Designing a nanobody against a maleylpyruvate isomerase metal-binding domain

A tryptophan stands out on the helical face of this target, with phenylalanines and histidines nearby. The target is a mycothiol-dependent maleylpyruvate isomerase metal-binding domain-containing protein from Actinomycetota, possibly just one domain of it. All structures and changes in binding described here are predictions, not measurements.

Target: MTTAAAEHRTVAGGFTDRVLGVAPDGWDAPAPVAGWVARDVVRHLVEWFPGFLKAGSGIDLPHGPSADEDPVAAWTVHSDAVQALLDDPATASRTLTNRHLGELPLDLAIDRFYTSDVFMHTWDLARATGQDEKLDPVRCAALLEGMLPMDEVLRASGQYGPRVEVADDADVQTRLLAFIGRTP

Starting nanobody: DVQLVESGGGLVQPGGSLRLSCAYSGSGFILIFVDWYRQAPGKERELVAGILVNFALSADSTNYADSVKGRFTISRDSAKNTVYLQMNSLKPEDTAVYYCNAFVFGYRGFGSYWGQGTQVTVSS

Numbering is sequential along each chain, not by an antibody scheme. Substitutions are always in the binder, and target residues are identified as such. Each candidate is built from and compared with the template, the best design so far.

1. In what direction, if any, does glycine in place of Ser112 move predicted binding? Result: Downward. This CDR3 serine rests against target Trp48 and Phe52, and with glycine no reliable pose emerges. Removing the side chain probably costs contact and loosens the loop.

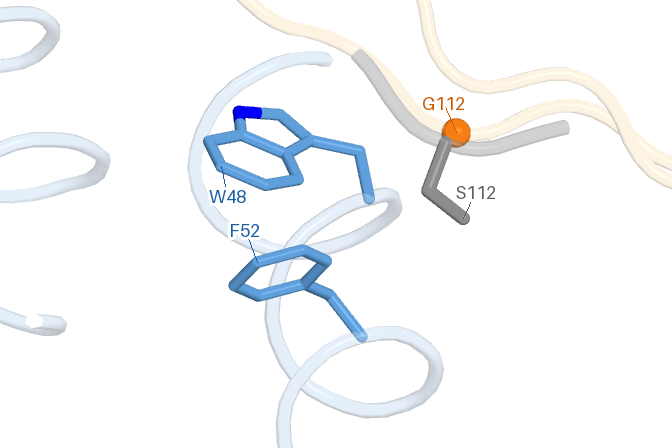
Glycine in place of Ser112 near target Trp48 and Phe52, with the old side chain gray, the new residue orange and the target blue. Only one of the repeated predictions is pictured each time, with dashes for its possible hydrogen bonds; the text counts only contacts that most of the models share.

2. With phenylalanine in place of Leu52, leucine in place of Phe55, and tyrosines in place of Phe103 and Phe110, does the binder hold on differently? Result: Yes, it is predicted to lose much of its hold. The CDR2 pair, 52 and 55, originally meet target His100 and Val153. The CDR3 rings both lie against target Trp48 and Phe113, where added hydroxyls may lack partners. The pose becomes uncertain, and the blame cannot be divided.

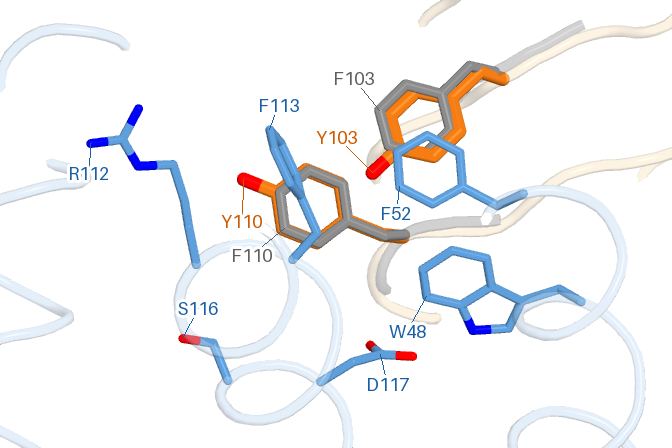
Tyrosines in place of Phe103 and Phe110 near target Trp48, Phe52 and Phe113.

3. Does the binder become less sticky with phenylalanine in place of Leu52, glycine in place of Tyr107, valine in place of Gly109 and leucine in place of Phe110? Result: Yes, far less by prediction. No dependable pose remains. CDR3 gives up the Tyr107 ring against target Tyr160 and Ile180, and the Phe110 ring against target Trp48. Valine may also crowd target Asp117 and His121, which the glycine only grazes.

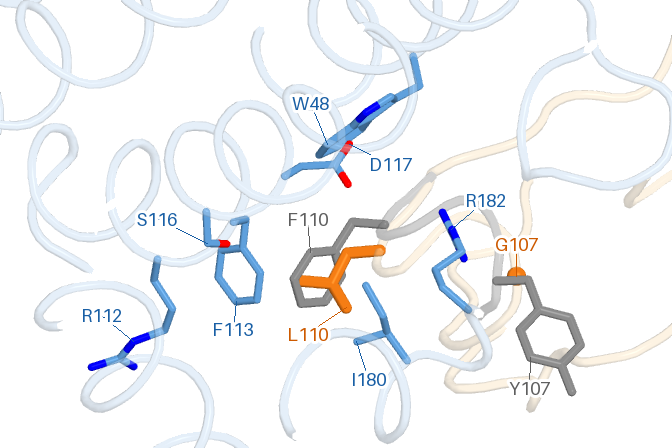
Leucine in place of Phe110 and glycine in place of Tyr107 near target Trp48, Phe113 and Ile180.

4. Are aspartates in place of Phe33 and Tyr107 expected to enhance or reduce affinity? Result: Expected to reduce it greatly. Phe33, in CDR1, lies against target Asn98, His100 and Leu101, and Tyr107 against target Tyr160. The candidate has no convincing placement, perhaps because small charged groups replace nonpolar packing.

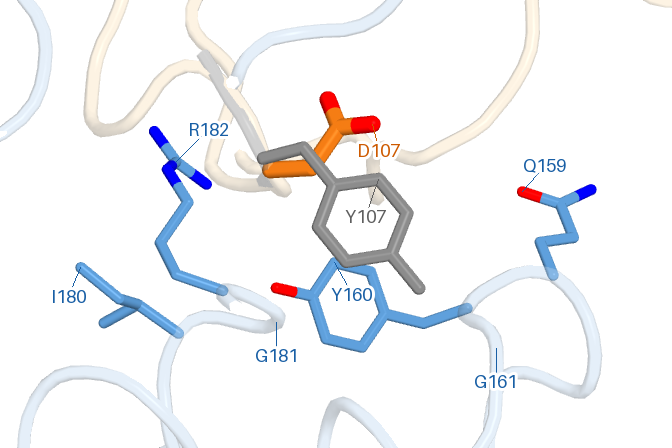
Aspartate in place of Tyr107 near target Tyr160, Ile180 and Arg182.

5. Would tyrosine in place of Phe55 tighten or loosen the grip? Result: Tighten it, by prediction. This CDR2 ring keeps its contact with target Val153 and now also reaches target Ser157, a polar neighbour that plausibly suits the hydroxyl. The candidate becomes the template.

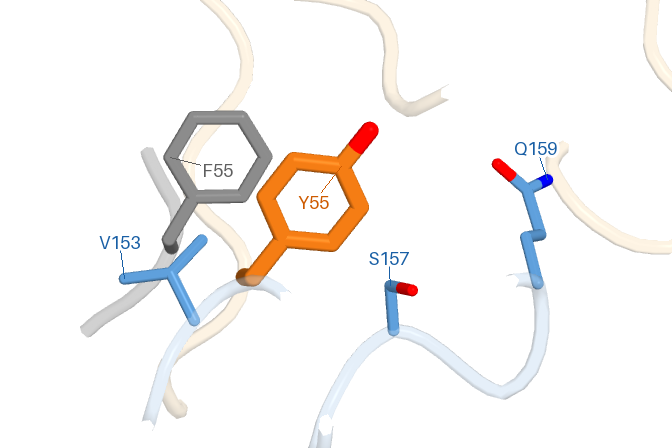
Tyrosine in place of Phe55 near target Val153 and Ser157.

6. Could phenylalanine in place of Tyr55, with tyrosine in place of Phe103, weaken the interaction? Result: Yes, the predicted weakening is large. This is the starting design with just one extra hydroxyl, at 103, yet it has no trustworthy pose. The pocket formed by target Trp48, Phe52 and Phe113 seems to resist a polar tip.

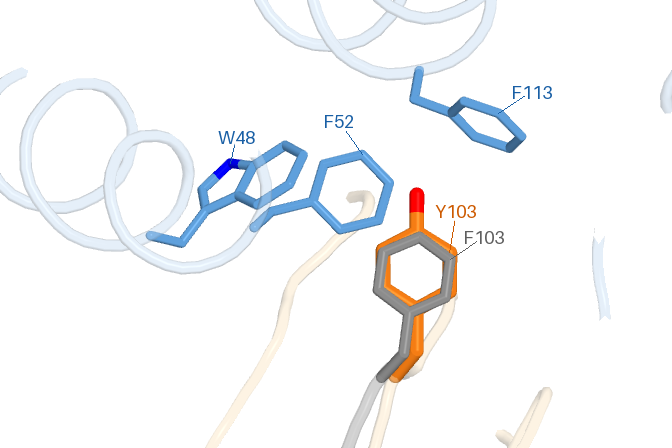
Tyrosine in place of Phe103 near target Trp48, Phe52 and Phe113.

7. Which way do isoleucine in place of Phe103 and serine in place of Gly106 move predicted binding? Result: Sharply downward. Isoleucine offers the aromatic pocket no flat ring, while serine adds bulk where CDR3 brushes target Tyr160. Either could account for the unresolved pose.

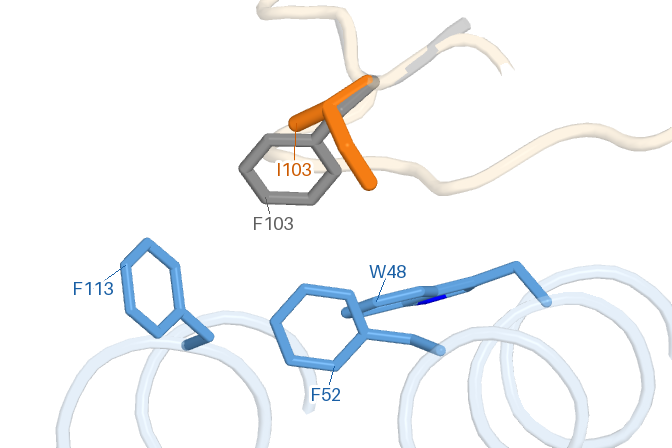
Isoleucine in place of Phe103 near target Trp48, Phe52 and Phe113.

8. With leucine in place of Tyr113, does the binder hold on differently? Result: Yes, its modelled hold is much weaker. This CDR3 tyrosine only skims target His44. Leucine makes no lasting contact, although the binder's Arg108 gains one with target Val33. These small shifts do not explain the loss.

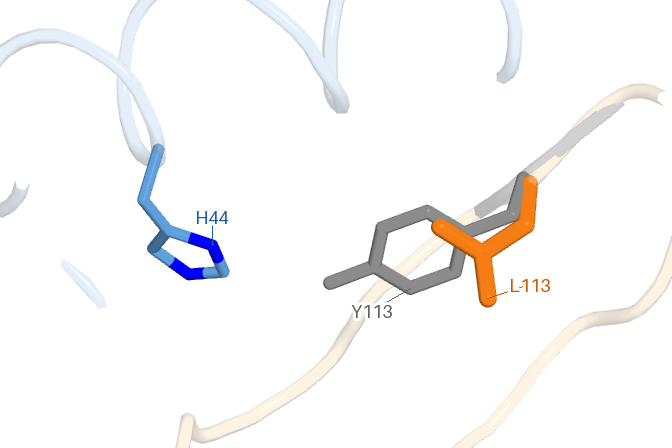
Leucine in place of Tyr113 near target His44.

9. Does threonine in place of Gly28 make the binder less sticky? Result: Yes, much less in the prediction. This CDR1 position goes from grazing target Gln159 and Tyr160 to pressing on them, and the binder's Arg108 gains contacts with target Val33 and Ala34. However, the binder's Tyr107 stops packing against target Tyr160, so the added bulk may disturb a better arrangement.

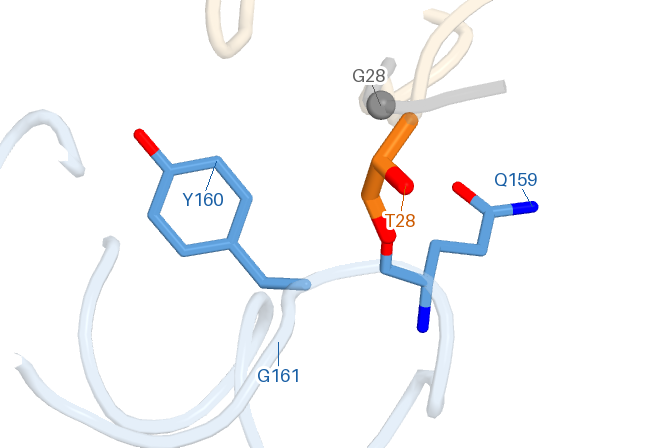
Threonine in place of Gly28 near target Gln159 and Tyr160.

10. Is serine in place of Gly106, on its own, expected to enhance or reduce affinity? Result: Expected to reduce it greatly. The light touch on target Tyr160 gives way to an uncertain pose. The loop may need glycine's small size or backbone freedom. This also means candidate 7 cannot be blamed on isoleucine alone.

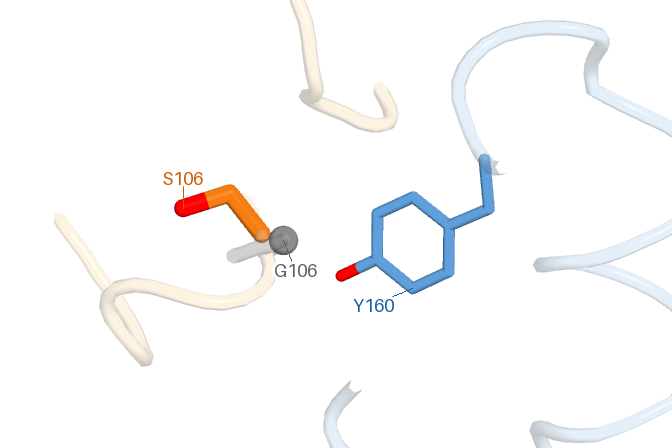
Serine in place of Gly106 near target Tyr160.

11. Would valines in place of Ile30 and Tyr107, threonine in place of Val104 and leucine in place of Ser112 strengthen or weaken the grip? Result: They are predicted to strengthen it. In CDR1, Val30 keeps target Leu154 and adds Ser157. Val107 retains packing on target Tyr160 and a backbone hydrogen bond to target Arg182, so a ring seems dispensable there. Leu112 lies against target Gly51 and Phe52, a plausible nonpolar fit. Position 104 has no stable contact before or after, and the binder's Phe110 loses its backbone bond to target Trp48. No substitution earns separate credit, and all four enter the template.

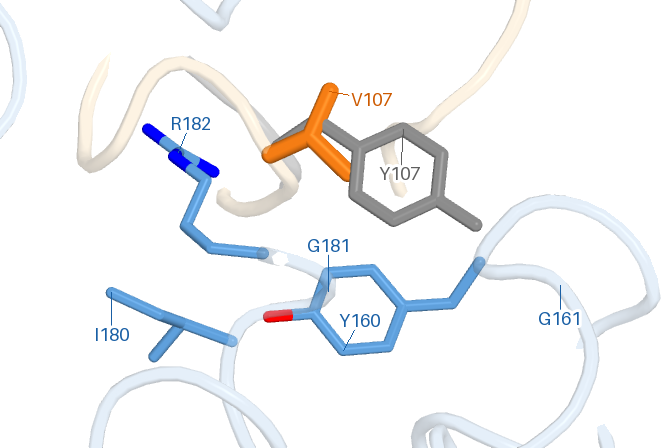
Valine in place of Tyr107 near target Tyr160 and Arg182.

12. Could asparagine in place of Phe29, serine in place of Gly50, aspartate in place of Phe103 and histidine in place of Phe110 weaken the interaction? Result: Yes, severely in the model. In the template, Phe29 of CDR1 bonds backbone to backbone with target Gln159, and Gly50 of CDR2 brushes target His100. The candidate cannot be placed reliably. Polar groups facing target Trp48 and Phe113 are a likely contributor.

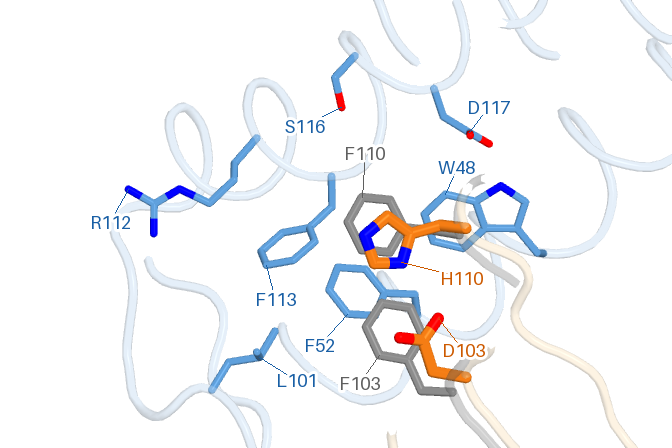
Histidine in place of Phe110 and aspartate in place of Phe103 near target Trp48, Phe52 and Phe113.

13. In what direction do valine in place of Ile51 and tyrosine in place of Phe103 move predicted binding? Result: Steeply downward. Position 51, in CDR2, grazes target His100 either way. Tyr103 keeps target Phe52 but loses Trp48 and Phe113, again suggesting that the hydroxyl fits poorly. The binder's Phe110 regains its backbone bond to target Trp48, which does not compensate.

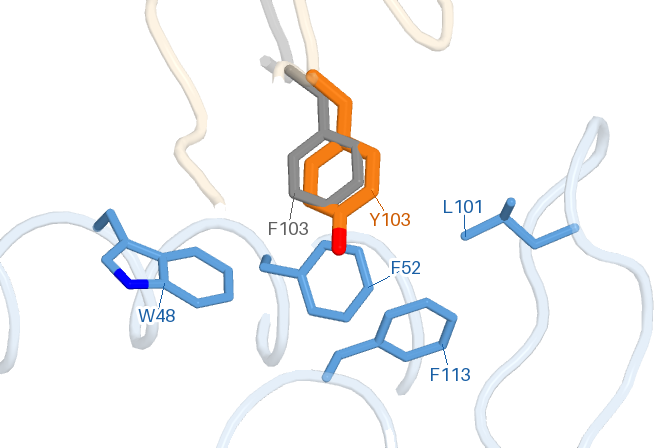
Tyrosine in place of Phe103 near target Trp48, Phe52 and Phe113.

14. With isoleucines in place of Phe29 and Phe33, glycine in place of Phe110 and phenylalanine in place of Leu112, does the binder hold on differently? Result: Yes, it is predicted to hold far more weakly. Ring contacts with target His100, Leu101, Trp48 and Phe113 are given up, and the larger residue at 112 may crowd target Gly51. With no settled pose, the causes stay entangled.

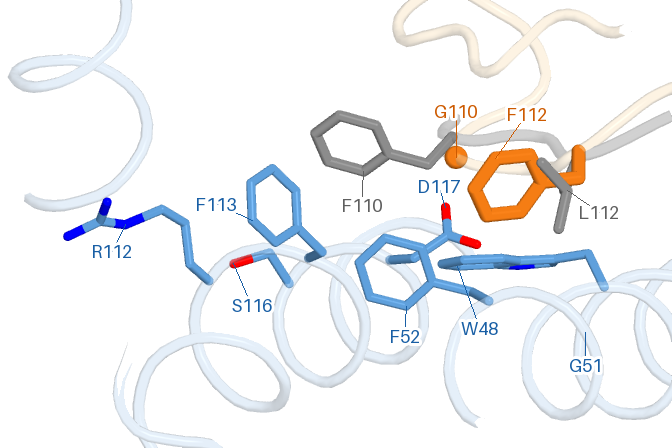
Glycine in place of Phe110 and phenylalanine in place of Leu112 near target Trp48, Gly51, Phe52 and Phe113.

15. Does glutamate in place of Asp35 make the binder less sticky? Result: Yes, by prediction. This CDR1 acid keeps its hydrogen bond to target His100 and adds packing against it. The contacts do not explain the decline, though the longer chain may be strained.

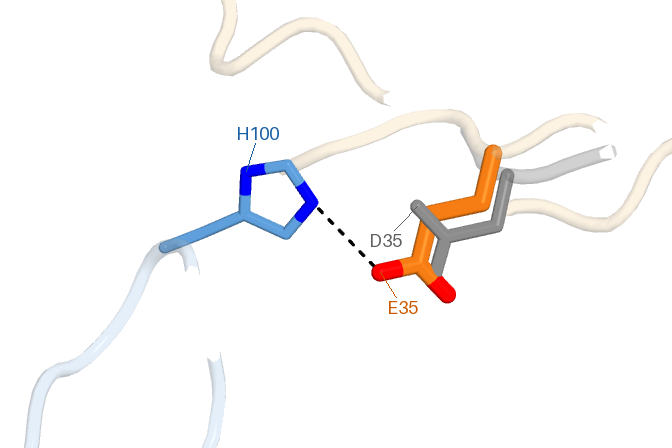
Glutamate in place of Asp35 near target His100.

16. Are alanine in place of Phe103 and methionine in place of Phe110 expected to enhance or reduce affinity? Result: Expected to reduce it greatly. Both rings facing target Trp48 and Phe113 disappear, and the pose becomes doubtful. Nonpolar character alone seems insufficient for this pair.

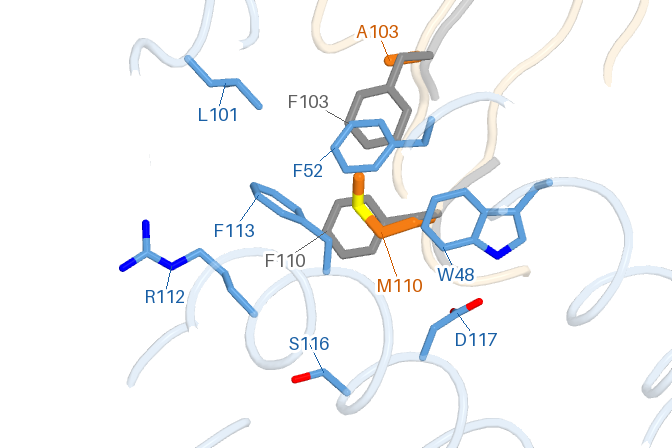
Methionine in place of Phe110 and alanine in place of Phe103 near target Trp48, Phe52 and Phe113.

17. Would glycine in place of Leu57 and tryptophan in place of Phe110 tighten or loosen the grip? Result: The modelled grip tightens. Trp110 preserves backbone hydrogen bonds to target His44 and Asp117 and packing on target Trp48 and Phe113, and it now packs against Asp117 too. Position 57, in CDR2, has no persistent contact either way. The broader ring plausibly helps, but it is not tested alone. Both substitutions are kept.

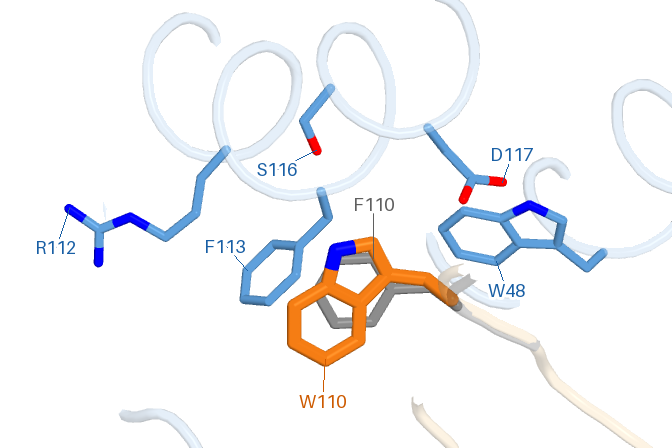
Tryptophan in place of Phe110 near target Trp48, Phe113 and Asp117.

Candidate 17 is the best design overall, with a confidently modelled interface and predicted binding far better than at the start. It carries Val30, Tyr55, Gly57, Thr104, Val107, Trp110 and Leu112.

Final nanobody: DVQLVESGGGLVQPGGSLRLSCAYSGSGFVLIFVDWYRQAPGKERELVAGILVNYAGSADSTNYADSVKGRFTISRDSAKNTVYLQMNSLKPEDTAVYYCNAFTFGVRGWGLYWGQGTQVTVSS

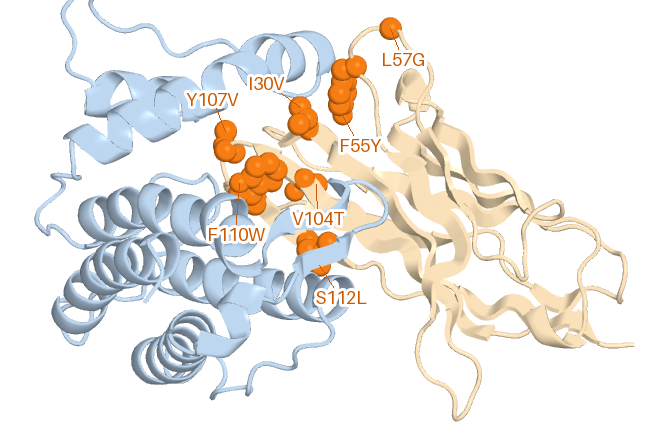
The final complex, with the target pale blue, the binder pale orange and side chains that differ from the start as orange spheres.

The predictions favor a binder that covers the target's aromatic patch of Trp48, Phe52 and Phe113 with phenylalanine at 103, a large ring such as tryptophan at 110, and leucine alongside at 112. Around this core, they favor tyrosine at 55 and small nonpolar residues at 30 and 107, the last three of these positions meeting target Val153, Leu154, Ser157 and Tyr160. The best design also keeps Phe33 and Asp35 against target His100, Phe105 against target Met147 and Met150, and backbone hydrogen bonds from 107, 108 and 110.

They argue against polar or smaller side chains at 103, adding side chains at Gly28 or Gly106, glycine at 112, lengthening Asp35, and trading Tyr113 for leucine. Extra contacts alone do not guarantee better predicted binding.